The target is an LLM class flavin-dependent oxidoreductase from an unclassified Dietzia, possibly one domain of it.

Target sequence: TEAPTARIDKPQVMAGINVIVADTDEEAQREFTTLQQMFLDLRAGRRRKIQPPVDPAQFAGSSPGMLEISAVGSPETVKAQLDEFVERTGADELITVTYAFDPAVRNRSIELLAELWF

Starting binder, a nanobody, numbered sequentially along the chain shown: QVQLVESGGGLVQPGGSLRLSCAASGSDLRIYRMGWYRQAPGKQRELVAHINSYGRTYYADSVKGRFTISRDNAKNTVYLQMNSLKPEDTAVYYCNEEKWGPNPATGGFRLQPLSWGQGTQVTVSS

Predicted structure:
């Protein structure tokens, strides 16, 4: 009796991206260092607990691979980064991963990310 | 709320052409993926074509090469140009807009239907 509200077709392009959204770009970049440390640990064969944020300056310069597939910043910055990512990939489904030391930061990032689309 | 109004349907002979229009009010089409779907009697609604906010298009195999989706952002309207029509194209054609929304199954986000038009009938018959 009603028009369909659920998606009728399968996604054509699924894409994955790491996401950290915070109130400011500076805060987000600091929180992102937890993931940056994890990738360094993996490359070194080192196994550690999730690490607290550090000074982002430690990761200045390019970092190839999975770190280039990240959206990090304020809501406005992340929206622009996601728009560019979708334009480049043609994605119609995003698999987002939020890797943060403090669960409150993770929850806030998820909340802010959801608000980008409402 | 958003209203999508389809027009341009009608009766046409096989091999003919029609241009469907979908005009939006209450929504800025520039920020949504827009799609055309069709439903023939006794069948499920199926995707025909979509165009995302950046102009990237997709077509179902059954219409590829014959149909063209486009948008005119100044008129807040999306079009479906249908050429070389076949009896199998007979259906009610619906326009929709899709918005990014949460996907609880994956914890990510997916383009999902937000609004549908009321449909316009296309009949391809001798």
């Amino acid at each position: 009796t009603e028009a369909p509200t659920a998606r009728i077709d399968k996604p054509q392009v699924m894409a994955g991206i790491n996401v950290i959204v915070a109130d400011t770009d500076e805060e987000a970049q600091r929180e992102f260092t937890t993931l940056q440390q994890m990738f360094l640990d993996l490359r070194a064969g080192r196994r550690r607990k999730i690490q607290p944020p550090v000074d982002p300056a430690q990761f200045a310069g390019s970092s190839p691979g999975m770190l280039e597939i990240s959206a990090v910043g304020s809501p406005e910055t992340v929206k622009a980064q996601l728009d560019e990512f979708v334009e480049r990939t043609g994605a119609d489904e995003l698999i987002t991963v939020t890797y943060a030391f403090d669960p409150a930061v993770r929850n806030r990032s998820i909340e802010l990310l959801a608000e980008l689309w409402f | 709320q958003v209203q999508l109004v389809e027009s341009g349907g009608g009766l046409v002979q096989p091999g003919g052409s029609l241009r469907l229009s979908c005009a939006a009010s209450g929504s800025d089409l520039r920020i949504y993926r827009m799609g055309w779907y069709r439903q023939a009697p006794g069948k499920q609604r199926e995707l025909v074509a979509h165009i995302n906010s950046y102009g990237r298009t997709y077509y179902a195999d059954s219409v590829k090469g014959r149909f063209t989706i486009s948008r005119d952002n100044a008129k807040n309207t999306v079009y479906l140009q249908m050429n070389s029509l076949k009896p199998e194209d007979t259906a009610v054609y619906y326009c929709n807009e899709e918005k990014w929304g949460p996907n609880p199954a994956t914890g990510g986000f997916r383009l999902q239907p937000l609004s549908w038009g009321q449909g316009t009938q296309v009949t391809v018959s001798s």

Both the structures and the outcomes here are computed, not measured, so real binding may differ from what is described.

R56 is in the binder's CDR2 and G108 in its CDR3. If the starting design is the baseline, how does the candidate R56F + G108L compare? It shows a large predicted loss, and the baseline stays. In the baseline, R56 hydrogen-bonds to the backbone of the target's E87 and R88 and packs against its G90, while G108 only grazes L94 and T96. The model finds no trustworthy pose for the candidate, so its new contacts can't be read. One likely factor is that phenylalanine's side chain can't make arginine's hydrogen bonds, but L108 may matter as much.

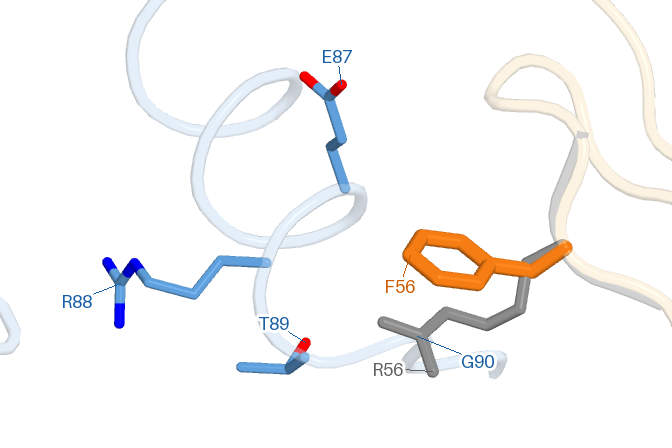
R56F in close-up near the target's E87, R88, T89 and G90, with the old side chain gray, the new one orange and target residues blue, laid onto the earlier pose. These views use one predicted model apiece and draw its polar contacts as dashes; the description keeps to bonds found in a majority of the models.

Next comes a pair of CDR3 mutations, F109Y + L114V. What do they do to the baseline? Computed binding goes up, and this candidate becomes the new baseline. Y109 keeps the backbone pairing with the target's L94 and the packing on T96, L113, A114 and W117, and adds F118. V114 just brushes E2, where L114 had no steady contact. The binder also shifts, moving R33 away from the target's R7 but close to K10, another like charge. Tyrosine probably works here because it keeps the aromatic ring, though the two mutations aren't separated.

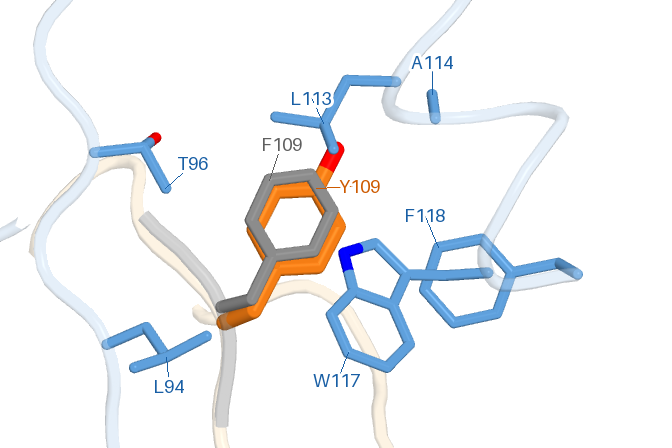
F109Y in close-up, with the target's L94, T96, L113, A114, W117 and F118.

Does histidine suit two CDR3 positions at once, in R110H + V114H? Predicted binding is reduced, so the baseline is kept. H110 still packs on the target's E93, as R110 did, and H114 loses the faint touch on E2. W100 even gains packing on A91. The contact changes are small, but histidine usually carries less positive charge than arginine, which may make it a weaker partner for the acidic E93.

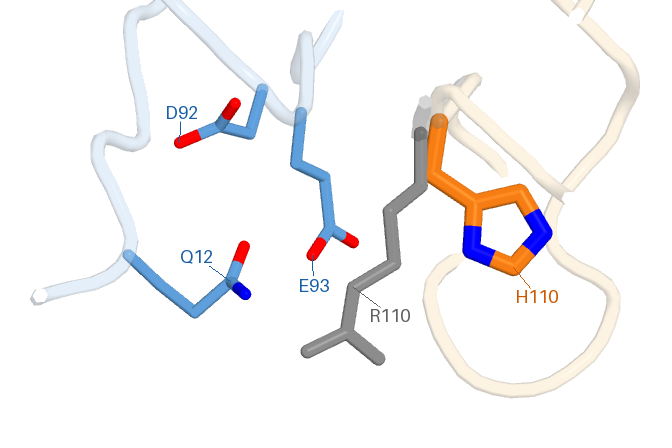
R110H in close-up, with the target's Q12, D92 and E93.

Now take Y54T in CDR2 together with T106L in CDR3. Better or worse than the baseline? This candidate is predicted to weaken binding and is set aside. Y54 hydrogen-bonds to the target's D83, both side chain and backbone, and packs on D83 and E87. T54 keeps only E87, through a hydrogen bond and packing. At 106, packing on I95 gives way to light touches on M14, E93 and I95. The smaller threonine probably covers less of the target, although L106 may contribute.

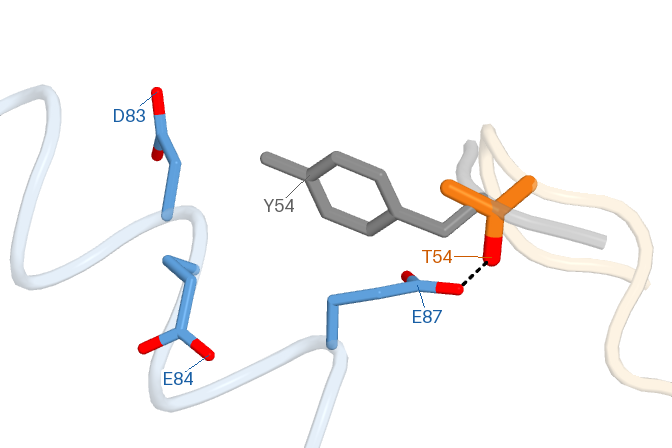
Y54T in close-up, with the target's D83, E84 and E87.

What follows from Y32M in CDR1 combined with L111W in CDR3? There is a predicted loss, and the baseline stands. Neither Y32 nor M32 has a steady target contact. W111 keeps the backbone pairing with the target's D92 and adds packing on it. Elsewhere, W100 gains A91 while T106 loses I95. These contacts don't explain the result.

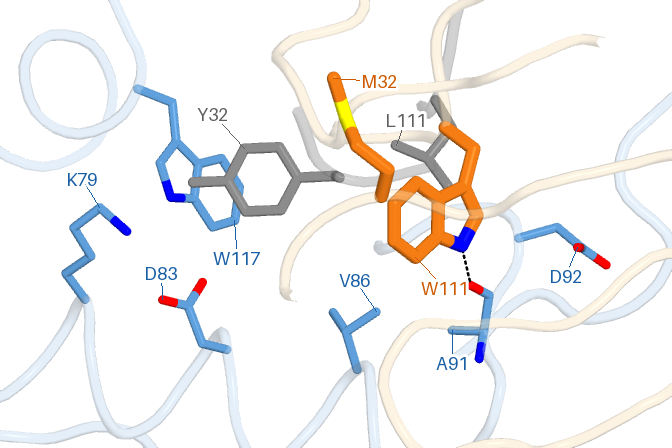
L111W and Y32M in close-up, with the target's K79, D83, V86, A91, D92 and W117.

How does the baseline respond to W100Y + G108W, both in CDR3? Computed binding goes down sharply, and the candidate is dropped. W100 packs on the target's V86, D92, E93, L94 and W117. Y100 loses E93, L94 and W117, but gains packing on A91 and F118 and hydrogen bonds to the backbone of both. W108 now packs on M14, E93 and I95, and the whole pose moves. Tyrosine's smaller ring may fill this site less well, but the bulk added at 108 could equally be the problem.

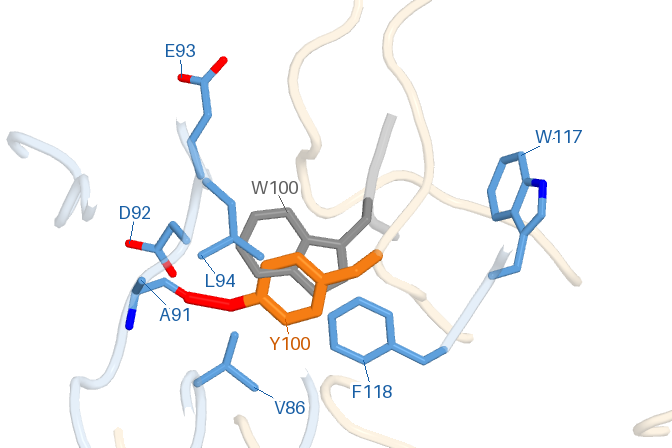
W100Y in close-up, with the target's V86, A91, D92, E93, L94, W117 and F118.

Consider P102G + Y109I, again in CDR3. Which way does the prediction move? Binding is predicted to weaken, and the baseline remains. P102 packs on the target's F118, which G102 barely reaches. I109 keeps the backbone pairing with L94 and the packing on L113 and F118, but loses T96, A114 and W117. N103 also loses its hydrogen bond to E93, while P104 picks up A114 and F118. Glycine has no side chain to pack with, a plausible part of the loss.

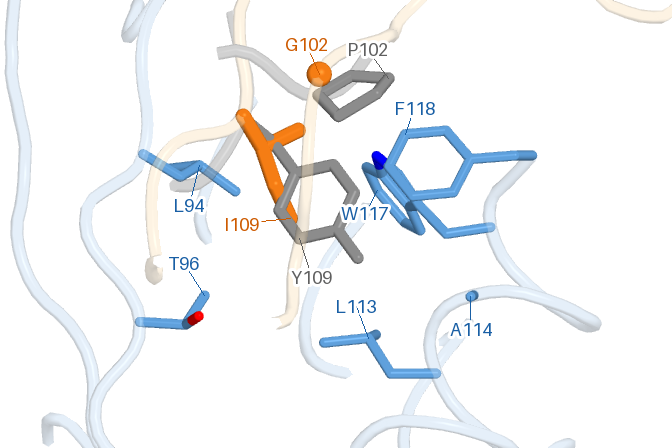
Y109I and P102G in close-up, with the target's L94, T96, L113, A114, W117 and F118.

Position 109 changes again in N52H + Y109L, this time alongside a CDR2 mutation. What is the outcome? Predicted binding is improved, and this candidate becomes the baseline. L109 keeps the backbone pairing with the target's L94 and packs on L94 and L113, giving up T96, A114, W117 and F118. H52, like N52, has no steady contact. The pose shifts, with Y37 gaining I8 and W100 gaining A91. Leucine is a natural hydrophobic match for L94 and L113, but the contacts lost leave the gain only partly explained.

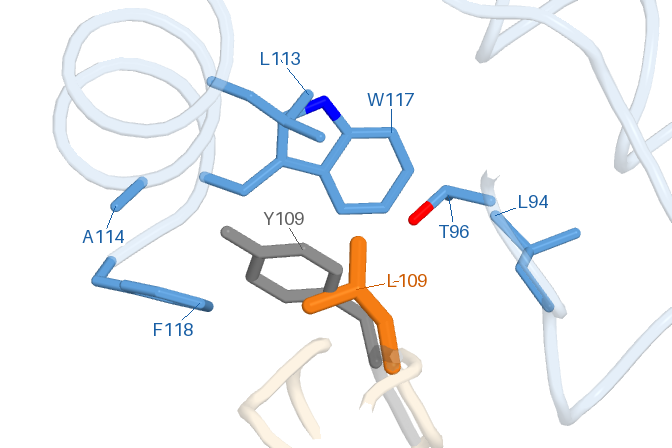
Y109L in close-up, with the target's L94, T96, L113, A114, W117 and F118.

Two polar CDR3 residues shrink in N103A + T106S. How does this candidate fare? It shows a predicted loss, so neither mutation is carried forward. N103 hydrogen-bonds to the target's E93, and A103 has no steady contact at all. S106 touches E93 as lightly as T106 did. The pose shifts and Y37 loses I8. Since alanine's side chain can't hydrogen-bond, the lost link to E93 is a reasonable suspect.

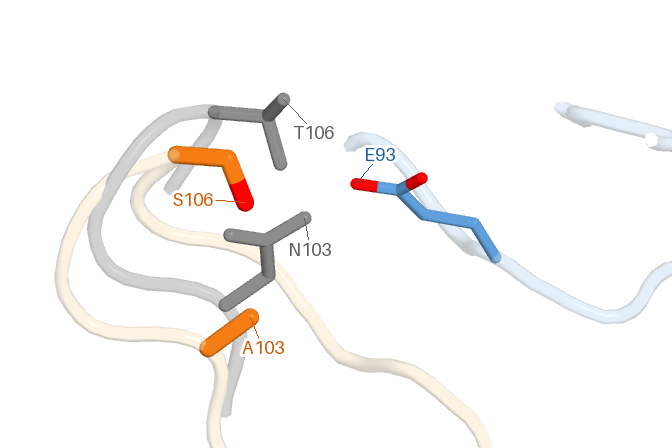
T106S and N103A in close-up at the target's E93, with the old binder laid onto the new pose.

What if CDR1 gains a positive charge and CDR3 a small polar residue, as in Y32K + G101T? Predicted binding is reduced, and the baseline holds. Y32 now hydrogen-bonds to the target's D83 and packs on it. K32 replaces this with a salt bridge to D83, but also sits near K79. T101 touches nothing steadily, and L111 loses its packing on D92 as the pose shifts. Repulsion between K32 and K79 may offset the new salt bridge.

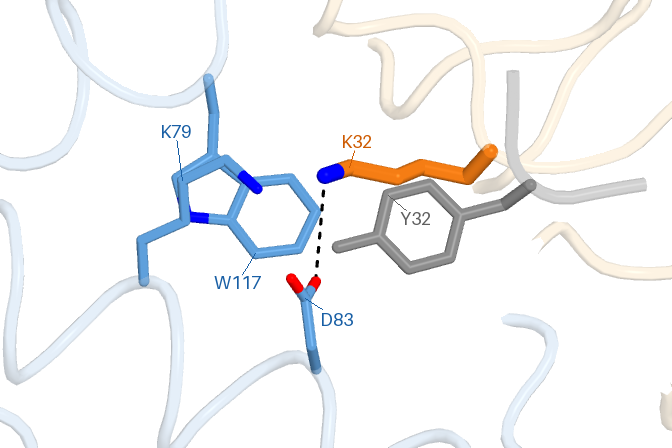
Y32K in close-up, with the target's K79, D83 and W117.

In W100K + R110K, lysine replaces two CDR3 side chains. How does the candidate rank? There is a large predicted loss, and the baseline stays. W100 packs on the target's V86, A91, D92, E93 and L94, and R110 packs on E93. No reliable pose emerges for the lysine version. R110K keeps the positive charge, whereas W100K gives up a broad aromatic surface, perhaps the costlier change, though the pair isn't separated.

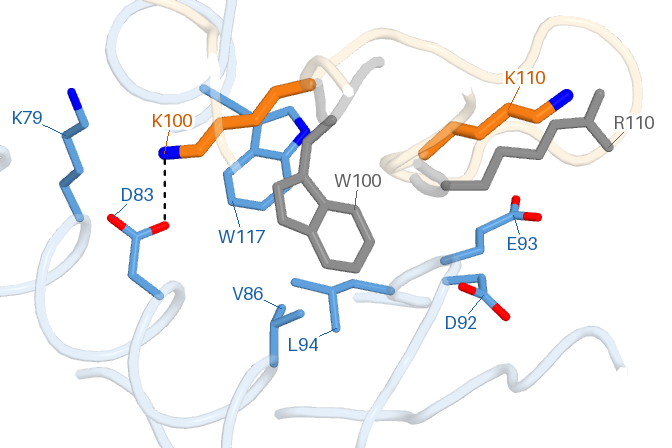
W100K and R110K in close-up, with the target's K79, D83, V86, D92, E93, L94 and W117.

CDR2 changes twice in Y54H + Y58V. What does the prediction say? This candidate is predicted to strengthen binding, and it becomes the new baseline. Y54 packs only on the target's E87 by this stage. H54 hydrogen-bonds to the backbone of E87 and packs on G90. V58 packs on Q12, where Y58 had no steady contact. As the pose shifts, H52 packs on G90 and hydrogen-bonds to the backbone of A91, and R56 packs on Q12, while Y37 loses I8. Histidine, still polar and able to hydrogen-bond, seems to suit this stretch, but V58 may share in the gain.

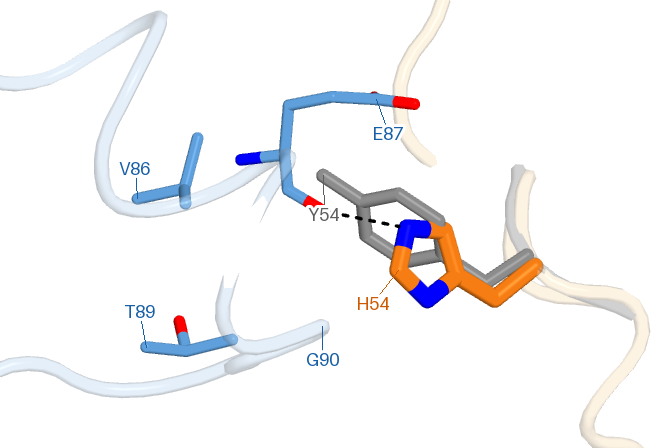
Y54H in close-up, with the target's V86, E87, T89 and G90 and the old binder laid onto the new pose.

How does the baseline take R33K in CDR1 with L109R in CDR3? Computed binding falls by a large margin, and the candidate is rejected. K33 keeps the salt bridge to the target's D92. R109 keeps the backbone pairing with L94, but trades packing on L94 and L113 for W117. With the pose shifted, R30 loses its salt bridge to D83, and Y32 loses V86 and F118. A charged side chain is probably a poor replacement for leucine beside hydrophobic residues.

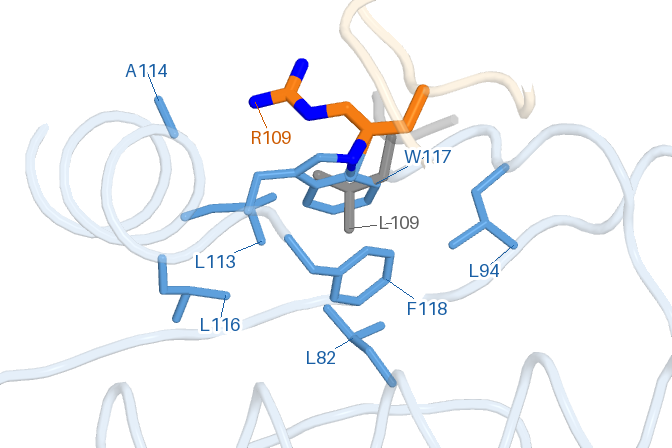
L109R in close-up, with the target's L82, L94, L113, A114, L116, W117 and F118.

And L109F + R110D, which brings back the starting residue at 109 and reverses the charge at 110? The result is another large predicted loss, with no change of baseline. L109 pairs with the target's L94 and packs on L94 and L113, and R110 packs on E93. The model gives no dependable pose for the candidate. An aspartate at 110 would probably be repelled by E93, while F109's share is unknown.

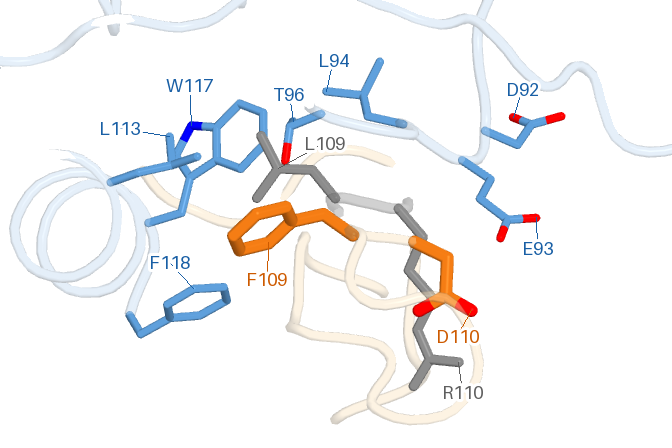
L109F and R110D in close-up, with the target's D92, E93, L94, T96, L113, W117 and F118.

Finally, T106S returns, paired with Q112R in CDR3. Does it move the baseline? Predicted binding is essentially unchanged, and neither mutation is adopted. S106 still only grazes the target's E93, and R112 packs on W117 just as Q112 did. Matching contacts fit a matching result.

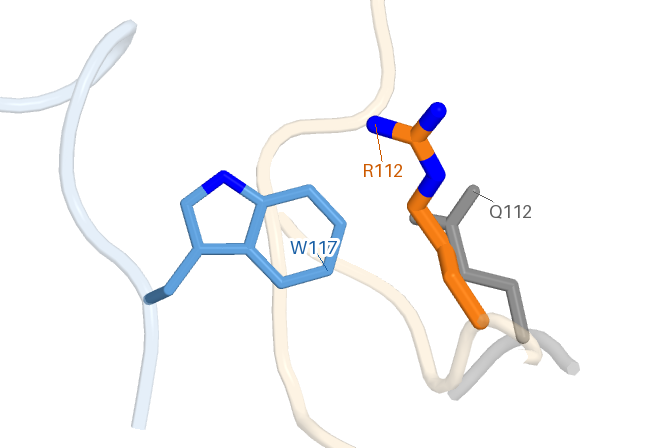
Q112R in close-up, with the target's W117.

The best design overall is therefore the candidate that introduced Y54H + Y58V. Compared with the start, it carries N52H, Y54H, Y58V, F109L and L114V, and shows a large predicted gain.

Final binder sequence: QVQLVESGGGLVQPGGSLRLSCAASGSDLRIYRMGWYRQAPGKQRELVAHIHSHGRTVYADSVKGRFTISRDNAKNTVYLQMNSLKPEDTAVYYCNEEKWGPNPATGGLRLQPVSWGQGTQVTVSS

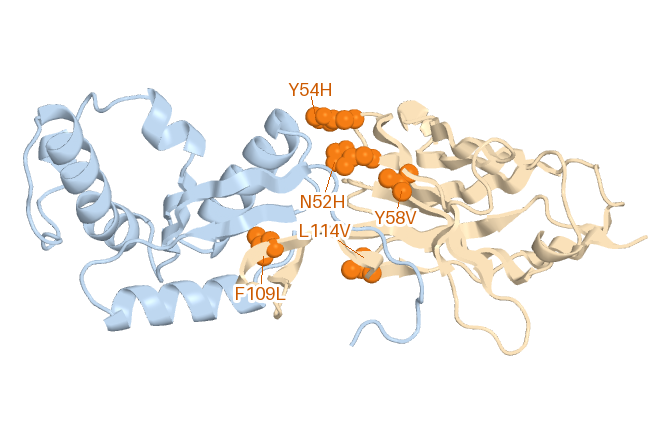
The whole final complex, with the target pale blue, the binder pale orange and the side chains that differ from the start as orange spheres.

What does this target want from a binder? The predictions favor a CDR3 centered on W100, whose aromatic side chain packs on the target's V86, A91, D92, E93, L94 and F118. Both replacements there came with large losses, though each had a partner mutation. Position 109 favors leucine, which pairs with L94 through its backbone and packs on L94 and L113. Tyrosine also did well in an earlier baseline, but a charge looks risky. Next to it, 110 favors arginine beside E93, and a negative charge is best avoided. N103 adds a hydrogen bond to E93, and P102 offers packing that glycine lacks.

The target's acidic patch favors positive or hydrogen-bonding side chains: R30 with D83 and E87, R33 with D92, and Y32 with D83. In CDR2, H52, H54 and R56 suit the exposed backbone from E87 to A91, while V58 packs on Q12. G108 is best left small, since both candidates with a bulky residue there lost heavily, though never in isolation. Positions 106 and 112 seem more forgiving, at least for T106S and Q112R. Because every candidate paired two mutations, these are leanings, not proofs.